The target in this section is [Ribosomal protein bS18]-alanine N-acetyltransferase from Erysipelothrix sp., an enzyme that acetylates the N-terminal alanine of a ribosomal protein. The chain that was modelled, which may be one domain of the full protein, reads:

Target: MDLTINDLDSIMELEVSLFEKPYTRDDYVFLLSDNPHIIAKKLTVNETLIGYGVIQFLYNSANLLTIGIKQDYQSQGYGRKLLLELIEAMKKREVNEIFLEVRVSNQRAINLYKSLGFKENRLRKNYYGNEDGIEMIRKEVENHE

The binder is a 66-residue minibinder, and the work began from this sequence:

Starting design: RIRLRSSSSSSEEEEEEEEKERMLEEAEEFLFMIQEYESDGGGGALSPPLAPMLYRQIQRFLSKLQ

Nothing here was measured in a laboratory: the structures are computed models, and each effect was called from a structure prediction model's own confidence in the interface.

In the starting model, two binder helices joined by a loop lay against the target. Near the start of helix 1, binder residues E19, R22, M23 and E26 gathered around target Y59, a loop residue. Further along, binder F30 met target F30, H37, Q56 and L58, binder M33 lay against target N35 and P36, and binder Y37 reached the target helix that carries D26 and F30. In the connecting loop, binder S47 hydrogen-bonded to target D27 and binder P49 rested on target K21 and Y23. Helix 2 then ran along the target's strands: binder L50, M53 and L54 met target L65, Q57 met Q56, S61 and N63, and F61 met L58, Y59 and S61. Binder K64 formed a salt bridge with target E97. Each round introduced one edit into the best design so far, the incumbent, which was replaced only when an edit was predicted to do better.

The first round tested E26I, in the first half of helix 1. In terms of binding, E26I was predicted to be neither a gain nor a loss relative to the incumbent, so the starting design was kept. Binder E26 had touched target H37 and Y59, and its side chain had hydrogen-bonded to the backbone of Y59. Isoleucine gave up that bond and the H37 contact but lay against target L58 and Y59. Greasy contact may have made up for the lost polar one.

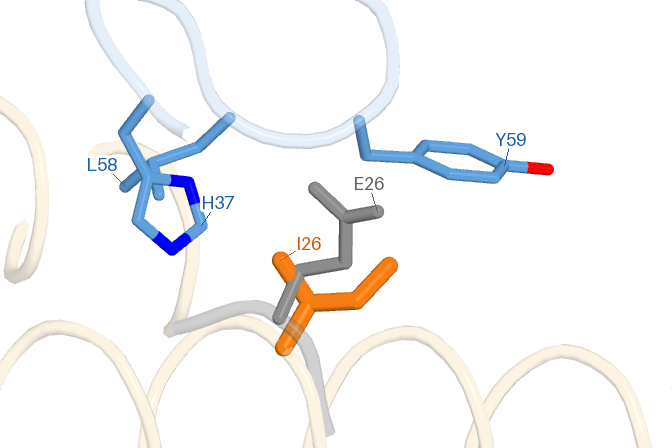
E26I, with the old side chain in gray, the new one in orange and target residues H37, L58 and Y59 in blue. In every panel, a dashed line is a polar contact in that particular model; some don't hold up in repeat predictions, and the text doesn't count them.

The second round tested E19R, one of the first binder residues to reach the target. When E19R was put into the binder, predicted affinity for the target fell, and the edit was dropped. Both side chains lay against target Y59, so the direct contact survived. What disappeared was the hydrogen bond from binder R22 to Y59, along with contacts made by binder F30 and P49. A second positive charge close to R22 may have disturbed that arginine, though the contacts alone do not prove it.

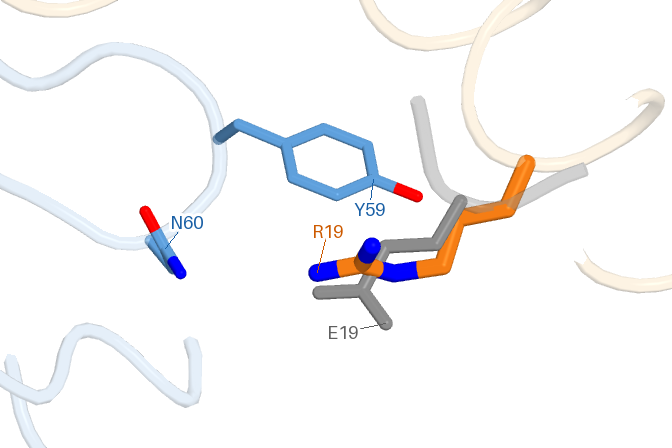
E19R beside target residues Y59 and N60.

The third round moved to the loop before helix 2, with P49Q. With P49Q made, binding of the binder to the target would probably be improved, and the edited design became the incumbent. Proline and glutamine both lay against target K21 and Y23, so the local contacts hardly changed. Elsewhere, binder Y37 gained contact with target V29, and the backbone of binder A45 gained a hydrogen bond to target D26. A polar side chain may simply be more at ease beside a lysine and a tyrosine, but the contacts do not settle the matter.

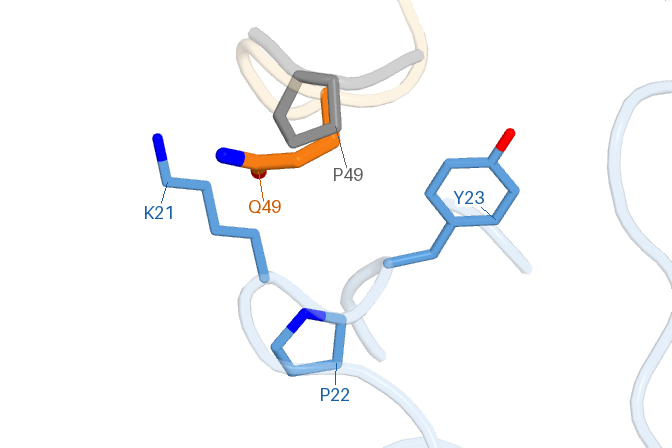
P49Q against target residues K21, P22 and Y23.

The fourth round took up Q57E, in the middle of helix 2. In terms of binding, Q57E was predicted to be level with the incumbent, and it was not carried forward. Binder Q57 had touched target Q56, A62 and N63 and hydrogen-bonded to S61. Glutamate kept the bond to S61 and the contact with N63 but lost the other two. Binder E29 gained a hydrogen bond to target H37, and binder M33 came against target F30. The two side chains are nearly the same size and both polar, which may be why so little changed.

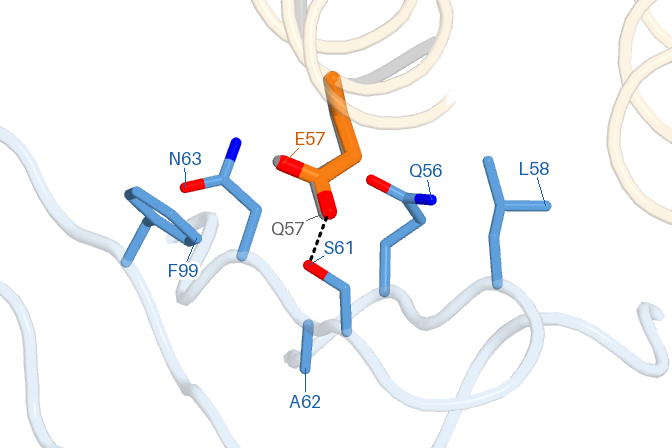
Q57E among target residues Q56, L58, S61, A62, N63 and F99.

In the fifth round the edit was M33W, on helix 1 where it faces a target loop. When M33W was introduced, predicted affinity for the target fell, and the incumbent stood. Methionine had lain against target N35 and P36; tryptophan kept both and added D34. Even so, binder Y37 lost its contact with target V29, and the backbone of A45 lost its hydrogen bond to target D26. The larger ring system may have gained its extra contact by pushing neighboring parts of the binder out of place.

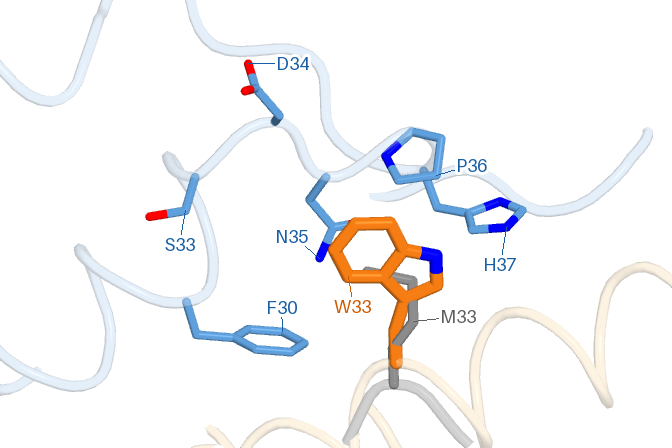
M33W near target residues F30, S33, D34, N35, P36 and H37.

The sixth round cut back a large aromatic side chain on helix 1, with F30A. Were F30A made, binding of the binder to the target would probably be untouched, and the edit was set aside. Binder F30 had lain against target F30, H37, Q56 and L58, whereas alanine made only slight contact with H37 and L58. In return, binder E26 gained a hydrogen bond to target H37, and binder M33 moved against target F30. Those neighboring contacts may have covered for the missing ring.

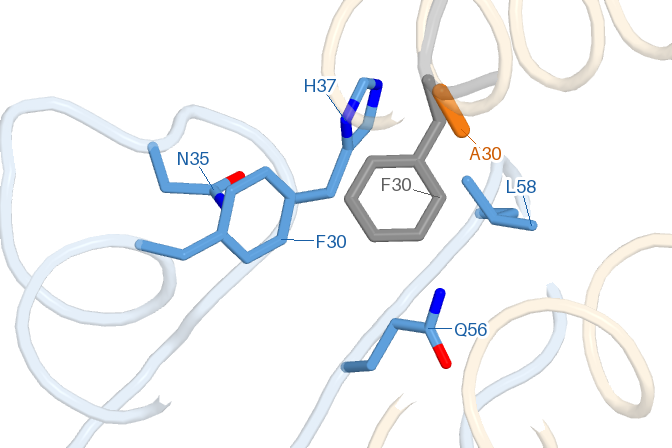
F30A with target residues F30, N35, H37, Q56 and L58.

The seventh round returned to the start of helix 1 with E19Q. In terms of binding, E19Q was predicted to be neither better nor worse than the incumbent, which therefore remained. Glutamine lay against target Y59 just as glutamate had, and no other contact changed. The two side chains are close in size, and removing the negative charge seems to have mattered little here.

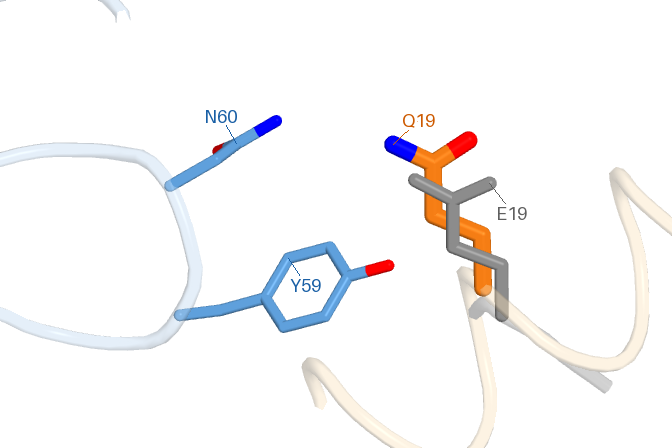
E19Q beside target residues Y59 and N60.

The eighth round went back to the middle of helix 1 with F30L. When F30L was put into the binder, predicted affinity for the target held, and the design was not adopted. Leucine kept the contacts with target H37 and L58 but lost those with target F30 and Q56. Binder E29 gained a hydrogen bond to H37, while binder Q57 lost its own to S61. Leucine is still greasy, and with alanine also tolerated here, the full aromatic ring appears not to be essential.

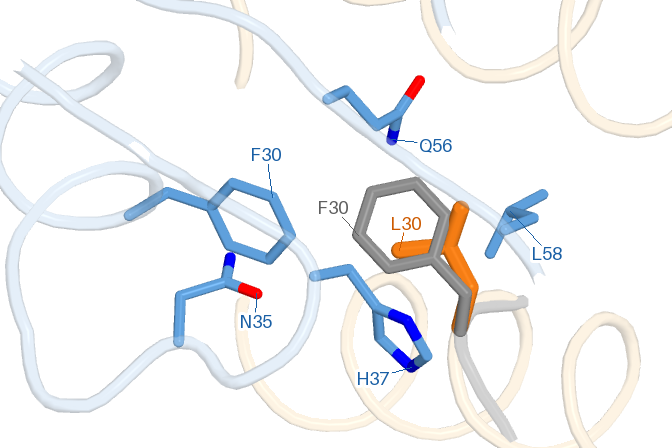
F30L with target residues F30, N35, H37, Q56 and L58.

The ninth round turned to L54V, on the side of helix 2 that faces the target. With L54V made, binding of the binder to the target would probably be compromised, and the incumbent was retained. Binder L54 had sat against target F30 and L65. Valine touched neither, leaving only a hydrogen bond from the binder's backbone to target Q56. Binder F30 and Y37 also lost contacts, as did the backbone of A45, although binder M33 picked up target F30 and H37. Valine is shorter than leucine and may not have filled the space between the two target side chains.

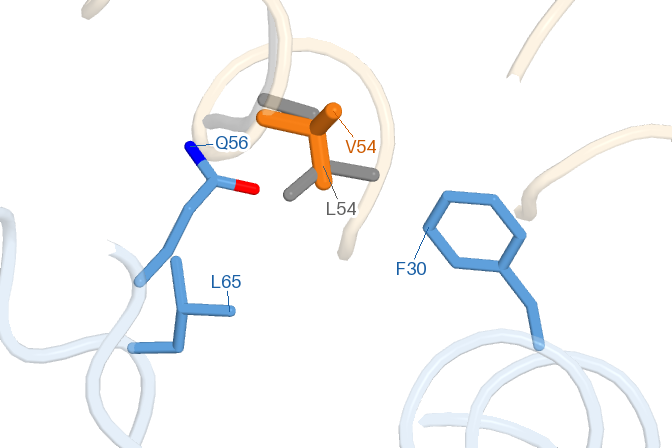
L54V facing target residues F30, Q56 and L65.

In the tenth round the edit was E19D, again at the start of helix 1. In terms of binding, E19D was predicted to match the incumbent, which stayed in place. Aspartate kept the contact with target Y59 and added a hydrogen bond to it, while binder E29 gained one to target H37. Two new hydrogen bonds thus brought no predicted benefit, and the contacts do not say why.

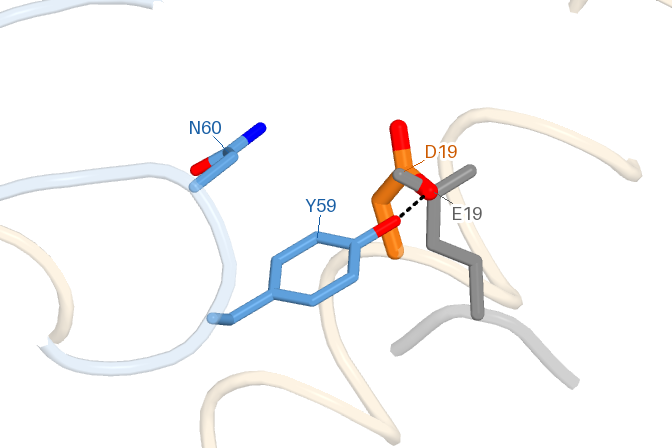
E19D beside target residues Y59 and N60.

The eleventh round tried M33H, at the place on helix 1 that meets target N35 and P36. When M33H was put into the binder, predicted affinity for the target fell, and the edit was rejected. Histidine left N35 and P36 and lay against target F30 instead. Binder R22 lost its hydrogen bond to target Y59, and the backbone of A45 lost its bond to D26. Histidine is more polar and less flexible than methionine, which may suit it poorly to this spot.

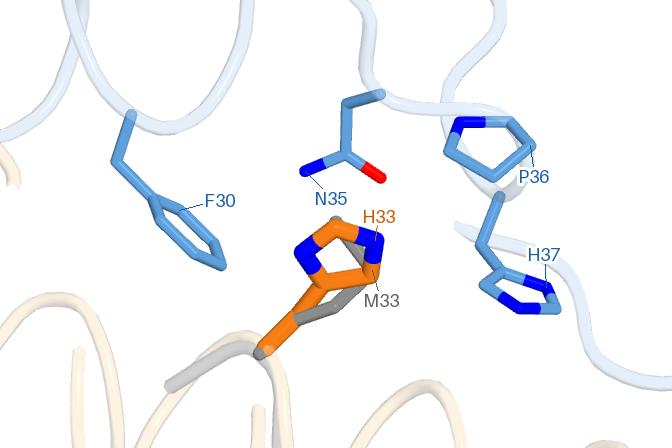
M33H near target residues F30, N35, P36 and H37.

The twelfth round placed the opposite charge at a helix 1 position, with E26K. Were E26K made, binding of the binder to the target would probably be unaffected, and the incumbent was kept. Glutamate had touched target Y59 and hydrogen-bonded to its backbone; lysine made only faint contact with H37, L58 and Y59. Losing so much at no predicted cost suggests that the glutamate's contacts had contributed little.

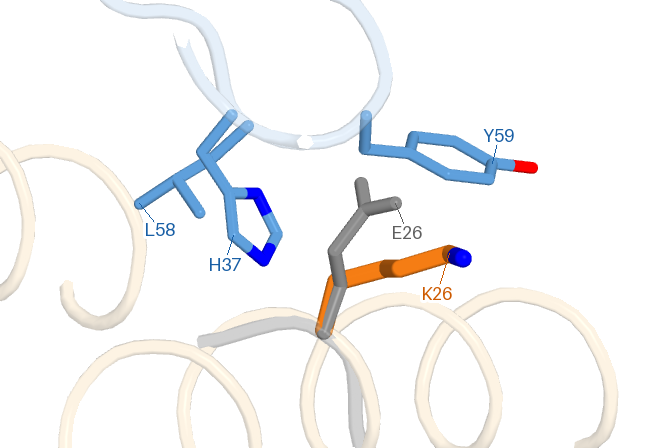
E26K with target residues H37, L58 and Y59.

The thirteenth round examined Y37K, near the end of helix 1. In terms of binding, Y37K was predicted to be a step backward from the incumbent, so it was discarded. Tyrosine's side chain had hydrogen-bonded to the backbone of target D26 and lain against V29 and F30. Lysine kept only the contact with F30, and the nearby hydrogen bond from the backbone of A45 to D26 also went. Lysine has no aromatic ring to set against the target's greasy side chains, a likely part of the loss.

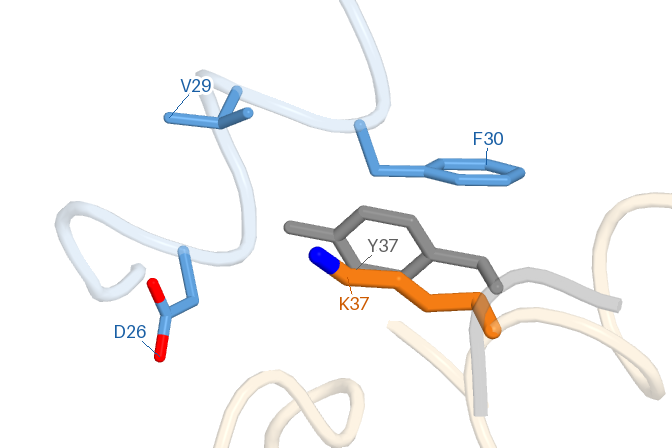
Y37K against target residues D26, V29 and F30.

The fourteenth round revisited helix 2 with L54S. When L54S was put into the binder, predicted affinity for the target fell sharply, and the incumbent stood. The model no longer placed the binder on the target with any confidence, so there were no new contacts to interpret. Leucine had lain against target F30 and L65, both greasy. Serine is small and polar and offers little to either, which may explain why the predicted drop was larger than with valine.

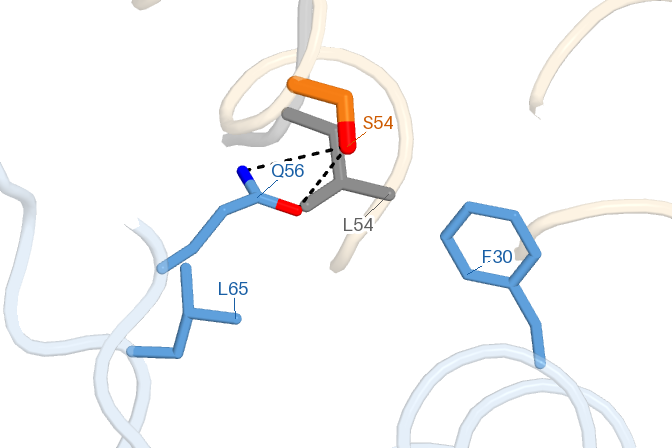
L54S facing target residues F30, Q56 and L65.

The fifteenth round put a greasy side chain in the middle of helix 2, with Q57L. With Q57L made, binding of the binder to the target would probably be improved, and the design became the new incumbent. Binder Q57 had touched target Q56, A62 and N63 and hydrogen-bonded to S61. Leucine gave up that bond but lay against Q56, F57, L58, S61, A62 and N63. Binder E29 also gained a hydrogen bond to target H37, and binder M33 a contact with target F30. Those two gains had appeared with Q57E as well, without a predicted benefit, so leucine's wider greasy contact is the likelier reason.

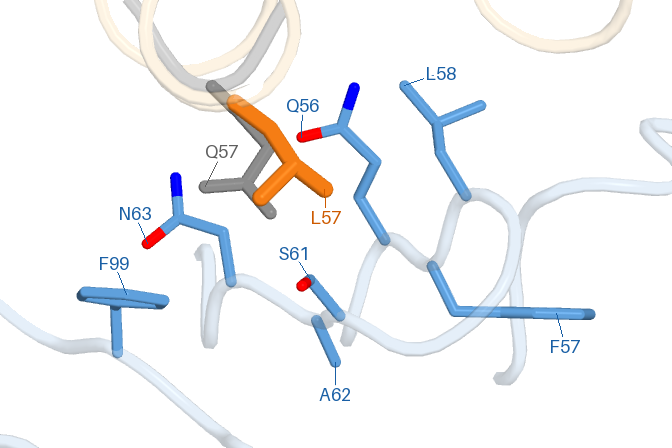
Q57L among target residues Q56, F57, L58, S61, A62, N63 and F99.

The sixteenth round edited the later part of helix 2, with F61V. In terms of binding, F61V was predicted to be an improvement over the incumbent, and it was carried forward. Phenylalanine had lain against target L58, Y59 and S61, while valine kept only L58. Binder I58, one turn earlier on the helix, now met L58 too. The smaller side chain may have made room for that isoleucine, but the contacts explain the gain only in part.

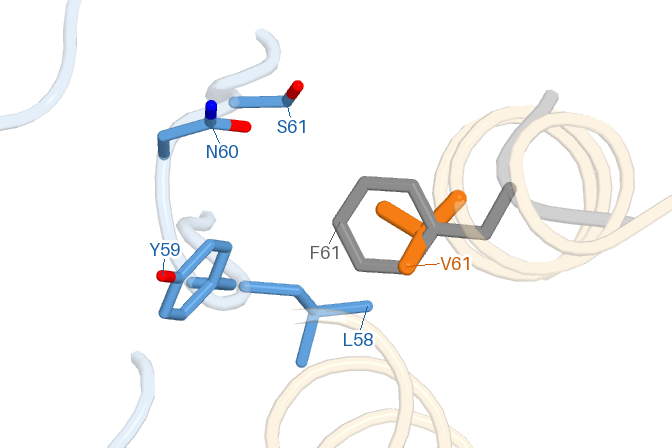
F61V near target residues L58, Y59, N60 and S61.

The seventeenth round tested M53K, on helix 2 close to target L65. When M53K was put into the binder, predicted affinity for the target held, and the incumbent was unchanged. Lysine kept the contact with L65 and the hydrogen bond from the binder's backbone to target N63. Its side chain added hydrogen bonds to target Y23 and to the backbone of L65. These may have been offset by the cost of burying a charge in place of a greasy side chain.

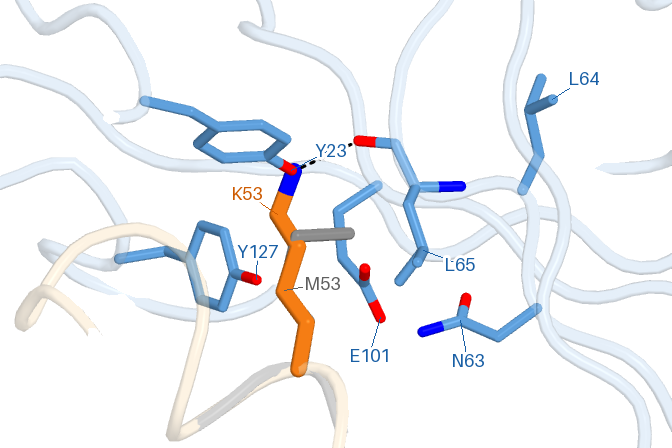
M53K with target residues Y23, N63, L64, L65, E101 and Y127.

The eighteenth round came back to helix 1 with E26T. Were E26T made, binding of the binder to the target would probably be untouched, and the incumbent was kept. Threonine lost the contacts with target H37 and Y59 and the hydrogen bond to the backbone of Y59, touching only L58. As with isoleucine and lysine, the change brought no predicted penalty, so this position appears undemanding.

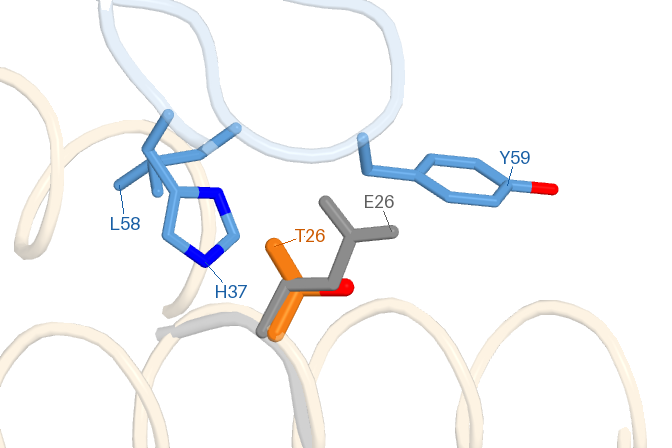
E26T with target residues H37, L58 and Y59.

The best design overall was therefore the one reached in the sixteenth round. It carried P49Q, Q57L and F61V, and was predicted to bind far better than the starting design, with a confidently modelled interface.

Final design: RIRLRSSSSSSEEEEEEEEKERMLEEAEEFLFMIQEYESDGGGGALSPQLAPMLYRLIQRVLSKLQ

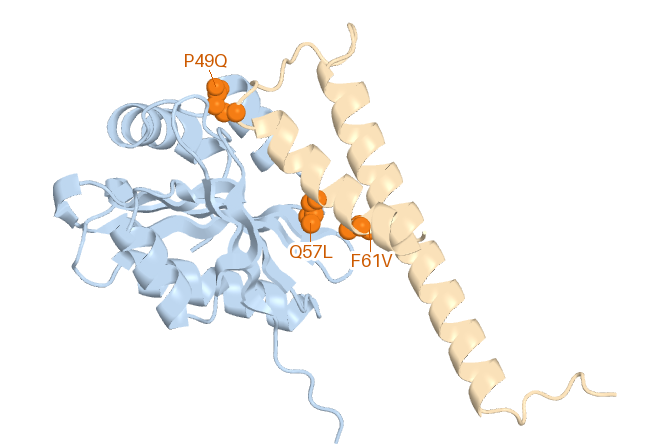
The whole final complex, with the target in pale blue, the binder in pale orange, and the edited side chains P49Q, Q57L and F61V as orange spheres.

Taken together, the predictions favor a binder whose second helix sets greasy side chains of the right size along the target's strands. Position 54 was the most sensitive one tested: it wants leucine against target F30 and L65, since valine was predicted to be worse and serine far worse. Position 57 favors leucine, which spreads over target Q56 to L58 and S61 to N63, whereas glutamine and glutamate were about equal and both behind it. At position 61, valine was preferred to phenylalanine, so more contact is not always better.

On helix 1, position 37 favors tyrosine, which joins a ring against target V29 and F30 to a hydrogen bond with the backbone of D26; lysine did worse. Position 33 favors methionine beside target N35 and P36, with both tryptophan and histidine predicted to be worse. In the loop, glutamine was preferred to proline at position 49, next to target K21 and Y23, for reasons that remain unclear.

Other positions leave more freedom. Position 26 accepted every replacement tried, position 30 accepted alanine and leucine, and position 53 accepted lysine. Position 19 accepted glutamine and aspartate but not arginine, so added positive charge is best avoided there. The bonds from binder S47 to target D27 and from K64 to E97 persisted in the final model, but neither residue was edited, so their worth is untested. Above all, the predictions advise against shortening or adding polarity at position 54, and against judging an edit by its number of new hydrogen bonds, since several edits gained them with no predicted benefit.